The binder covers a patch of β-strands and neighboring loops on intraflagellar transport protein 25 homolog, reaching a short helical stretch. Hydrophobic, polar and charged side chains lie close together on this surface.

Target sequence: MTDSSFSSLDAKVVLASSSDESHPPENIVDGNINTFWMSTGMFPQEFIIRFPEPTTISALTVDSYNVKKLKIEKNISQSASQFESVTEKEFESTEGHLQTNAISLNPGSATHLRFIITSGYDHFVSVHKVSIKK

The binder is a nanobody, which meets the target through its variable loops CDR1, CDR2 and CDR3.

Starting sequence: EVQLVESGGGLVQPGGSLRLSCAASGFTLSSDVVIGWVRRAPGKGEELVAYIISEDGFTDYADSVKGRFTISADISKNTAYLQMNSLRVEDTAVYYCAKISPRSRSKVDHWGQGTLVTVSS

Structure prediction before any mutation:
């Protein structure tokens, strides 16, 4: 169970590297664990989330399937071309069960978060929900 | 109707510069659209060299052009640009402006007609 201080993401997915037609990337941010984005094609797979305003983030929760390595970058500059690395995590295999991973960050502001899934436990991954702690 | 009209291609010597323009109509760059430049060289496949998420200003580049090419957008003119500096013979290609699906970066929703860039001494 995730920490109750985590909230649903008030954000928009502005770019994804791929998408299954029936499982689009908007499902990452709709607040519904029963909907999901599913990747297609080869790793790496990524999506970029934009907040409506600069947002302070101290932690994330990611609900997913089959994700192994995840790199997170952020951008707070007016030029979104300058992303900086925030963290890189390896998620444990859950043998076909939902992965819920809380990721602590140095508190800081972001307008964009870039999620780069560099490897997985199966050919495709899914992301059901991203939540943040301010 | 969505249209993308490129201009600015031509012949240039190695080390030179060109600026490509892509005038958009049928949609506005003030919305959440992804505009990019895809190039096709003889004997090679398509390469997405740069893209911009127009409202955000987020940009990214292929490794082959990082530090040499800059994509930008002028919302008031509904036009995207590709500034190409330090050009190399390997940059010779037809360059297409493209409206790219935000759901899949490899999917192009609309293509321009292309503009030829030739880098040769």
């Amino acid at each position: 169970m995730t920490d109750s201080s985590f909230s649903s993401l008030d954000a928009k997915v502005v770019l994804a590297s791929s998408s299954d037609e029936s499982h689009p990337p908007e499902n990452i941010v709709d607040g519904n664990i029963n909907t999901f984005w599913m990747s297609t094609g080869m790793f790496p797979q990524e999506f970029i989330i934009r907040f409506p305003e600069p947002t302070t983030i101290s932690a994330l929760t990611v609900d997913s399937y089959n994700v192994k390595k995840l790199k997170i970058e952020k951008n707070i500059s007016q030029s979104a071309s300058q992303f900086e690395s925030v963290t890189e995590k390896e998620f444990e295999s859950t043998e076909g069960h939902l992965q819920t991973n809380a990721i602590s960050l140095n508190p800081g502001s972001a307008t964009h978060l870039r999620f780069i899934i560099t490897s997985g436990y199966d050919h495709f991954v899914s992301v059901h929900k991203v939540s943040i702690k301010k | 109707e969505v249209q993308l009209v490129e201009s600015g291609g031509g012949l240039v010597q190695p080390g030179g510069s060109l600026r490509l323009s892509c005038a958009a109509s049928g949609f506005t760059l003030s919305s959440d659209v992804v505009i990019g430049w895809v190039r096709r060289a003889p004997g090679k496949g398509e390469e997405l060299v740069a893209y911009i998420i127009s409202e955000d200003g987020f940009t990214d580049y292929a490794d082959s052009v990082k530090g040499r090419f800059t994509i930008s957008a002028d919302i008031s003119k509904n036009t995207a640009y590709l500034q190409m500096n330090s050009l190399r013979v390997e940059d010779t290609a037809v360059y297409y402006c493209a409206k790219i699906s935000p759901r899949s970066r490899s999917k192009v929703d609309h293509w321009g007609q292309g503009t030829l860039v030739t880098v040769s001494s």

Residues are numbered sequentially along each chain, not by an antibody scheme. Each mutant is made from the best design so far, called the parent sequence, and compared with it. Every structure, gain, loss and neutral result here is computed rather than measured.

## Mutant 1

What happens when the binder receives I53V in CDR2 and P102S in CDR3?

Predicted binding is essentially unchanged, and the parent sequence stays. The shorter Val53 gives up isoleucine's packing against target Val14 and only grazes target Leu15. Ser102 keeps proline's hydrogen bond to target Ala16, which runs between backbones and needs no particular side chain. Elsewhere, new contacts, including a salt bridge from binder Glu55 to target Arg50, may offset some lost by CDR3.

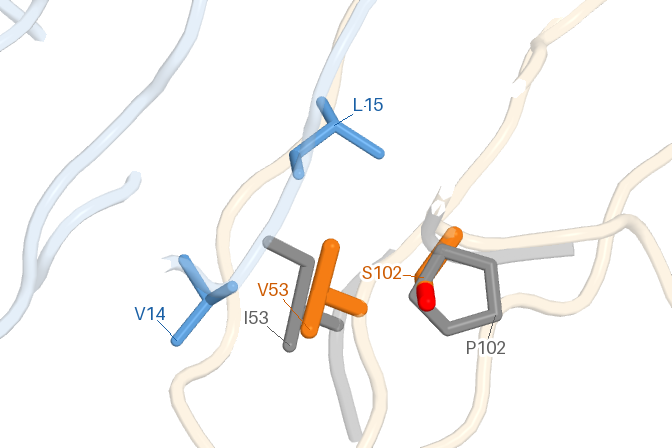
P102S and I53V, with old side chains in gray, new ones in orange, and target Val14 and Leu15 in blue. Dashes in these pictures mark polar contacts in a single prediction; the discussion ignores those that don't recur across predictions.

## Mutant 2

How does the binder fare with Y51A and P102D?

This mutant scores below the parent sequence. Tyr51 in CDR2 rests against target Leu15 and binder Pro102 bonds to the backbone of target Ala16, but the mutant cannot be placed reliably. Losing the aromatic ring may remove useful packing, although the new charge at 102 could also matter.

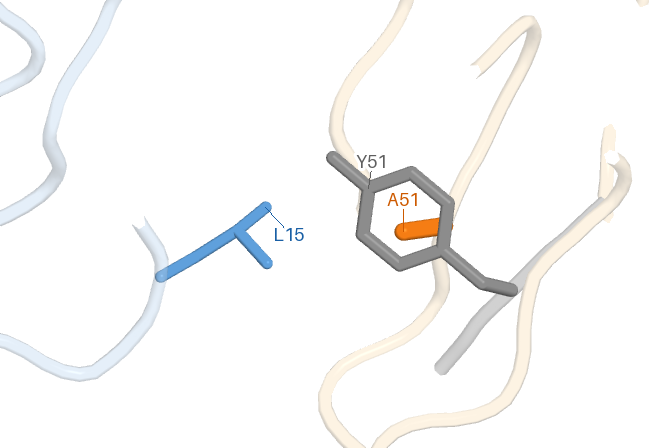
Y51A beside target Leu15.

## Mutant 3

What does S104M, in CDR3, do on its own?

It brings a large predicted loss. The small serine sits against target Ser18, whereas methionine yields no dependable bound structure. The position probably lacks room for a long side chain.

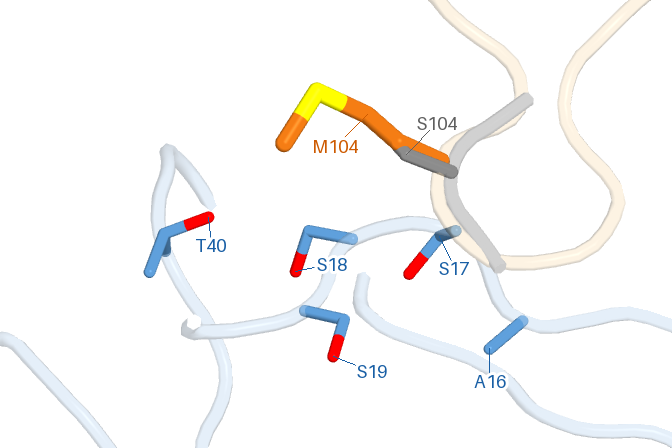
S104M with target Ala16, Ser17, Ser18, Ser19 and Thr40.

## Mutant 4

What follows when E55Q in CDR2 and R105L in CDR3 each remove a charge?

Predicted binding is greatly improved, and this mutant becomes the parent sequence. Binder position 55 only brushes target Arg50, before and after. Leu105 keeps arginine's packing against target Leu15 and Ser17 and its backbone bond to Ser17, while losing the salt bridge to target Glu46 and the backbone bond to target Ala16. Elsewhere, binder Ile53 leaves target Val14, and binder Asp60 ends up near the like-charged Glu46.

Leucine may suit the hydrophobic neighborhood of target Leu15, but the contacts do not explain so large a gain, and neither mutation is tested alone.

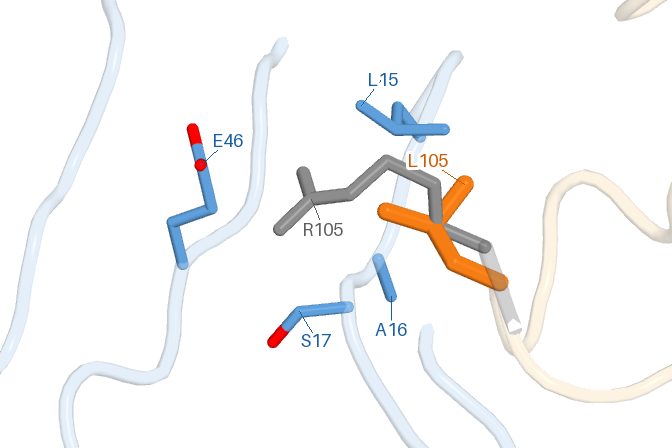
R105L with target Leu15, Ala16, Ser17 and Glu46.

## Mutant 5

How do I53M and D56N, both in CDR2, affect the design?

They are predicted to be very damaging. In the parent sequence, Ile53 lies against target Leu15, while Asp56 forms a salt bridge with target Arg50 and hydrogen bonds with target His112 and the Ala80 backbone. The mutant has no trustworthy placement. Asparagine resembles aspartate in shape but lacks its charge, so a lost salt bridge is a plausible cause, though methionine may contribute.

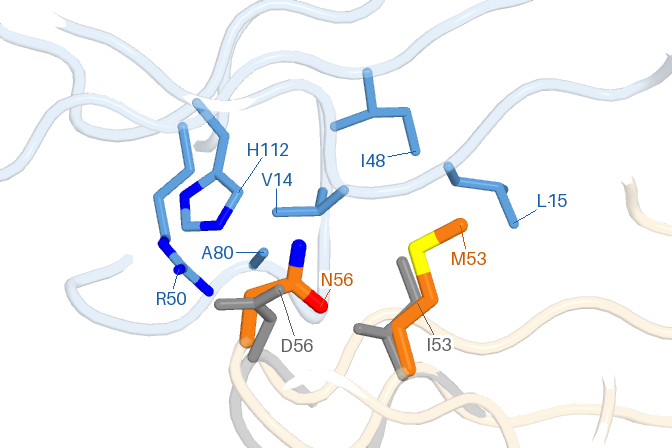
D56N and I53M laid onto the parent sequence's pose, with target Leu15, Arg50, Ala80 and His112.

## Mutant 6

What is the effect of Y51D alone?

The mutant scores far below the parent sequence. Binder Tyr51 covers target Leu15, and with aspartate there the bound arrangement is uncertain. A short, charged side chain is a poor partner for leucine. Together with the earlier alanine mutant, this suggests that the ring's packing matters.

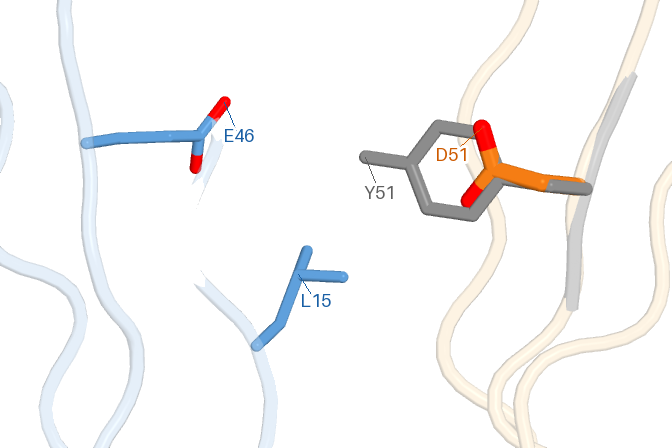
Y51D laid onto the parent sequence's pose, near target Leu15 and Glu46.

## Mutant 7

What results from pairing D32Q in CDR1 with D56M in CDR2?

Predicted binding is sharply reduced. Binder Asp32 forms salt bridges with target Lys12 and Arg50, and binder Asp56 also pairs with Arg50. With neutral replacements, no convincing complex emerges. This basic patch appears to need acidic partners, though the share of each mutation is unknown.

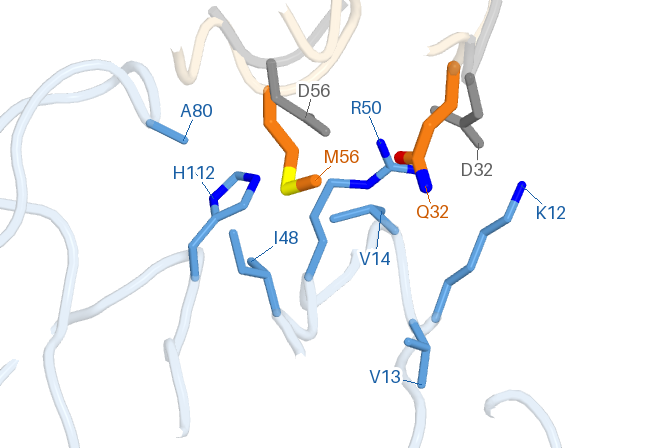
D56M and D32Q overlaid on the parent sequence's pose, with target Lys12, Arg50, Ala80 and His112.

## Mutant 8

What if D32K reverses the charge at that CDR1 position?

A large predicted loss follows. Lysine cannot replace aspartate's salt bridges to target Lys12 and Arg50, and the binder's position becomes unclear. Repulsion between positive charges is a likely added cost, and here the effect belongs to position 32 alone.

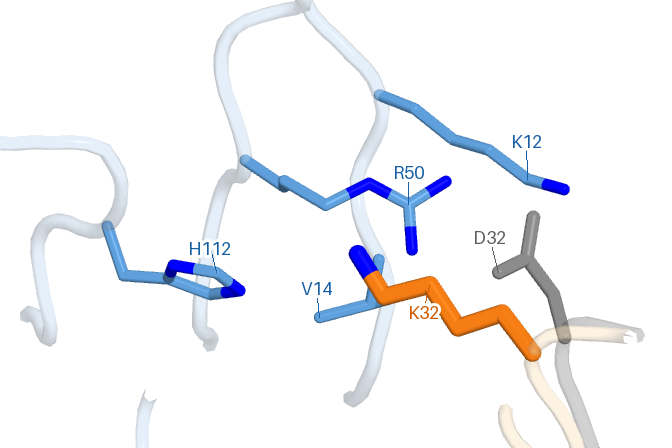
D32K overlaid on the parent sequence's pose, with target Lys12, Val14, Arg50 and His112.

## Mutant 9

Where does the combination of I53V and D56Y stand?

It scores far below the parent sequence. Val53 retains the contact with target Leu15. Tyr56 lies against target Val14, Arg50, Ala80 and His112 and hydrogen-bonds to Arg50, but aspartate's salt bridge and its bonds to Ala80 and His112 are gone. Binder Phe58 also loses touch with target Ala80. Since I53V appeared in a tolerated pair, D56Y is the likelier cause: broader packing does not seem to replace the charge pair.

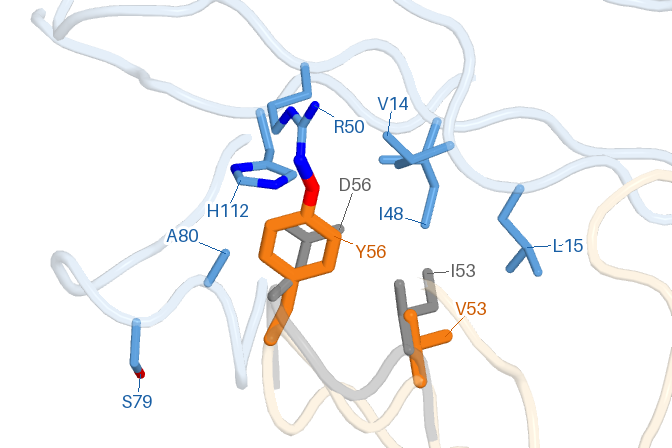
D56Y and I53V with target Val14, Leu15, Arg50, Ala80 and His112.

## Mutant 10

And if I53V comes with L105F?

This pair is predicted to be highly damaging. Binder Ile53 and Leu105 both meet target Leu15, and Leu105 also bonds to the backbone of target Ser17. The mutant's contacts cannot be assigned with confidence. The rigid phenyl ring may fit poorly where leucine and flexible arginine are accommodated, although valine is not excluded as a cause.

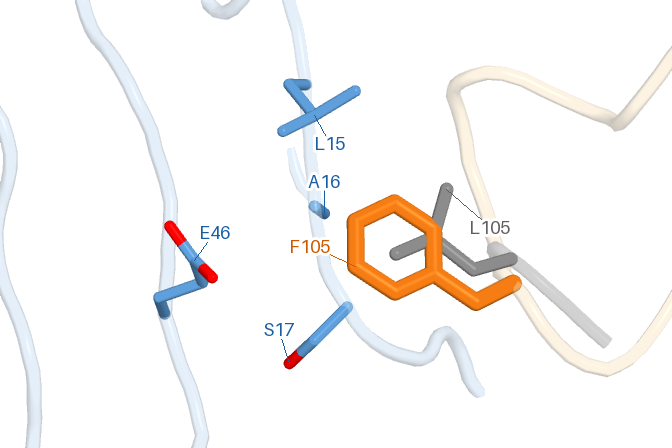
L105F with target Leu15, Ala16, Ser17 and Glu46.

## Mutant 11

What do the adjacent CDR3 mutations S104R and L105P do?

They greatly reduce predicted binding. Binder Ser104 and Leu105 make backbone hydrogen bonds with target Ala16 and Ser17, respectively, and the mutant finds no well-defined fit. Proline lacks an amide hydrogen and restricts the backbone, which could disrupt this pairing. Arginine, like methionine earlier, may be too large for position 104.

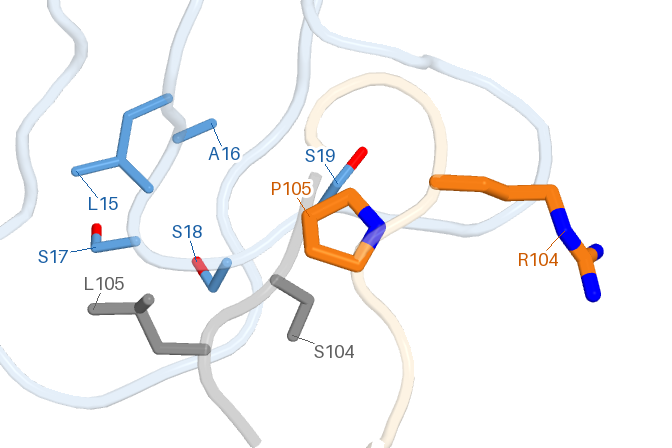
L105P and S104R laid onto the parent sequence's pose, along target Leu15 to Ser19.

## Mutant 12

How does the design respond to D32N with F58M in CDR2?

The predicted loss is large. Asn32 makes only glancing contact with target Val14 and Arg50, without aspartate's salt bridges. Met58 keeps phenylalanine's packing against target Ile48, Ala80 and Phe83, but not Arg114. The missing charge fits the other results at position 32, though the missing ring may also count.

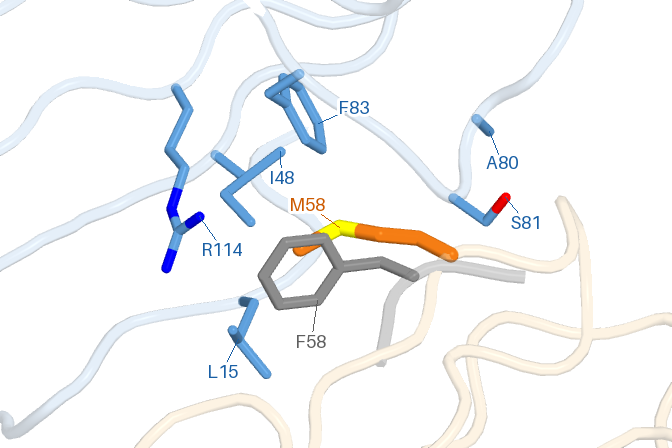
F58M with target Ile48, Ala80, Phe83 and Arg114.

## Mutant 13

What comes of G57I in CDR2 together with R103S in CDR3?

Predicted binding falls steeply. Ser103 still touches target Pro25 but loses arginine's salt bridge to target Glu26. Glycine at 57 skims target Ala80 and Ser81, isoleucine skims only Ser81, and binder Phe58 loses its Ala80 contact. Either the lost charge pair or strain from replacing a flexible glycine could be responsible.

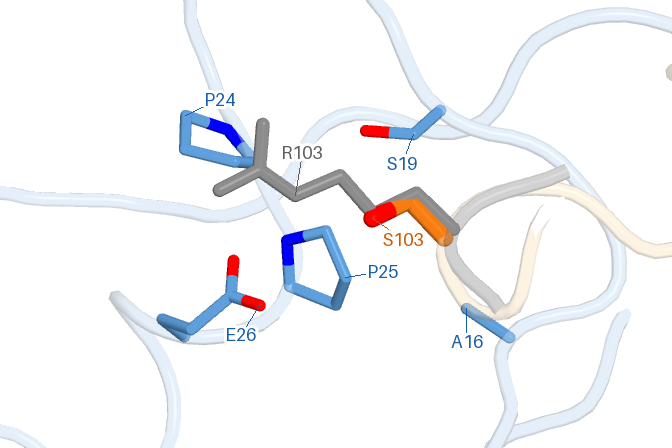
R103S with target Pro24, Pro25 and Glu26.

## Mutant 14

What happens when D56Y is combined with G57S?

The mutant scores far below the parent sequence. Tyr56 merely grazes target Ser79, giving up aspartate's links to target Arg50, Ala80 and His112. Ser57 stays as peripheral as glycine, and binder Phe58 again loses target Ala80. Every replacement of Asp56 accompanies a large predicted loss, though always alongside another mutation.

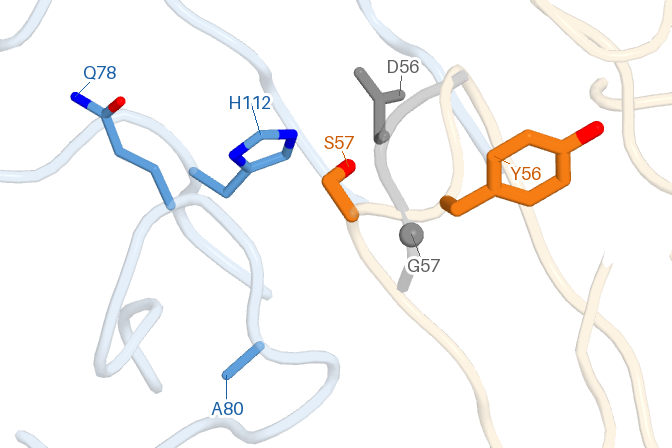
D56Y and G57S, with the earlier binder laid onto the new pose, near target Gln78, Ala80 and His112.

## Mutant 15

How do T28S in CDR1 and F58Y in CDR2 compare with the parent sequence?

They give a predicted gain, and both are carried forward. Binder position 28 has no stable target contact with either residue. Tyr58 preserves the ring's packing against target Ile48, Ala80, Phe83 and Arg114 and adds a hydrogen bond to Arg114, while binder Asp60 loses its salt bridge to that arginine. The added hydroxyl is the likelier source of the gain, though it is not isolated.

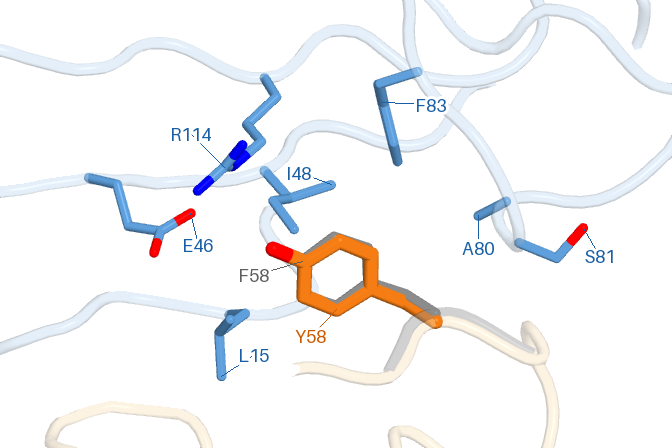
F58Y with target Glu46, Ile48, Ala80, Phe83 and Arg114.

## Mutant 16

What does I53L, which moves a side-chain branch, do on its own?

It is predicted to be advantageous and joins the parent sequence. Isoleucine lies against target Leu15, whereas leucine meets target Val14. Binder Tyr58 gains a hydrogen bond to target Glu46 but leaves target Ala80, and binder Leu105 loses its packing with target Leu15. Leucine's shape may let CDR2 settle more favorably on the strands.

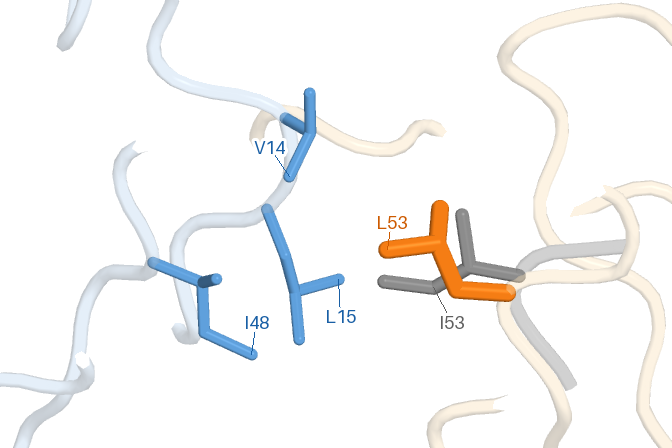
I53L with target Val14, Leu15 and Ile48.

## Mutant 17

What is the outcome of D32W with L53Q?

Predicted binding is greatly reduced, so the parent sequence stays. Binder Asp32 pairs with target Lys12 and Arg50, and binder Leu53 contacts target Val14, but the mutant gives no reliable complex. Bulky, neutral tryptophan cannot form salt bridges, and polar glutamine probably suits valine less well. Either could explain the loss.

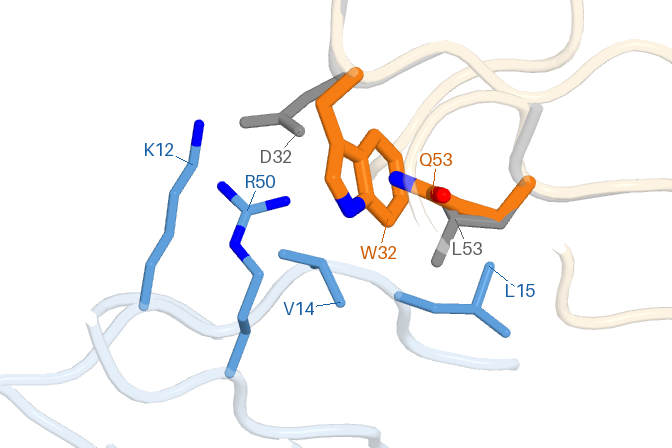
D32W and L53Q laid onto the parent sequence's pose, with target Lys12, Val14, Leu15 and Arg50.

## What the target wants

The best design is mutant 16, which carries T28S, I53L, E55Q, F58Y and R105L. It scores far above the starting sequence, and its interface is predicted with confidence.

Final sequence: EVQLVESGGGLVQPGGSLRLSCAASGFSLSSDVVIGWVRRAPGKGEELVAYILSQDGYTDYADSVKGRFTISADISKNTAYLQMNSLRVEDTAVYYCAKISPRSLSKVDHWGQGTLVTVSS

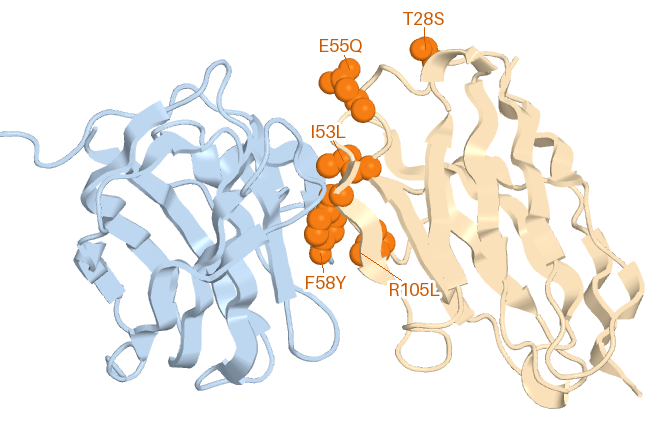
The final complex, with the target in pale blue, the binder in pale orange, and side chains that differ from the start as orange spheres.

The predictions favor aspartates at binder positions 32 and 56, facing the target's basic patch around Lys12, Arg50 and His112. Beside them, they favor aromatic and hydrophobic side chains over the strands: Tyr51 on target Leu15, Leu53 on target Val14, and Tyr58 on target Leu15, Ile48 and Phe83, with hydrogen bonds to target Glu46 and Arg114.

In CDR3, they favor backbone pairing with target Ala16 and Ser17, with a small serine at 104 and leucine at 105. Binder Arg103 pairs with target Glu26 and appears worth keeping, while the salt bridge from binder Lys107 to target Glu21 is untested.

The predictions argue against neutralizing or reversing the aspartates at 32 and 56, removing the ring at 51, enlarging 104, or placing phenylalanine or proline at 105. These warnings are firmest for D32K, Y51D and S104M, each tested alone, while the others rest on paired mutations.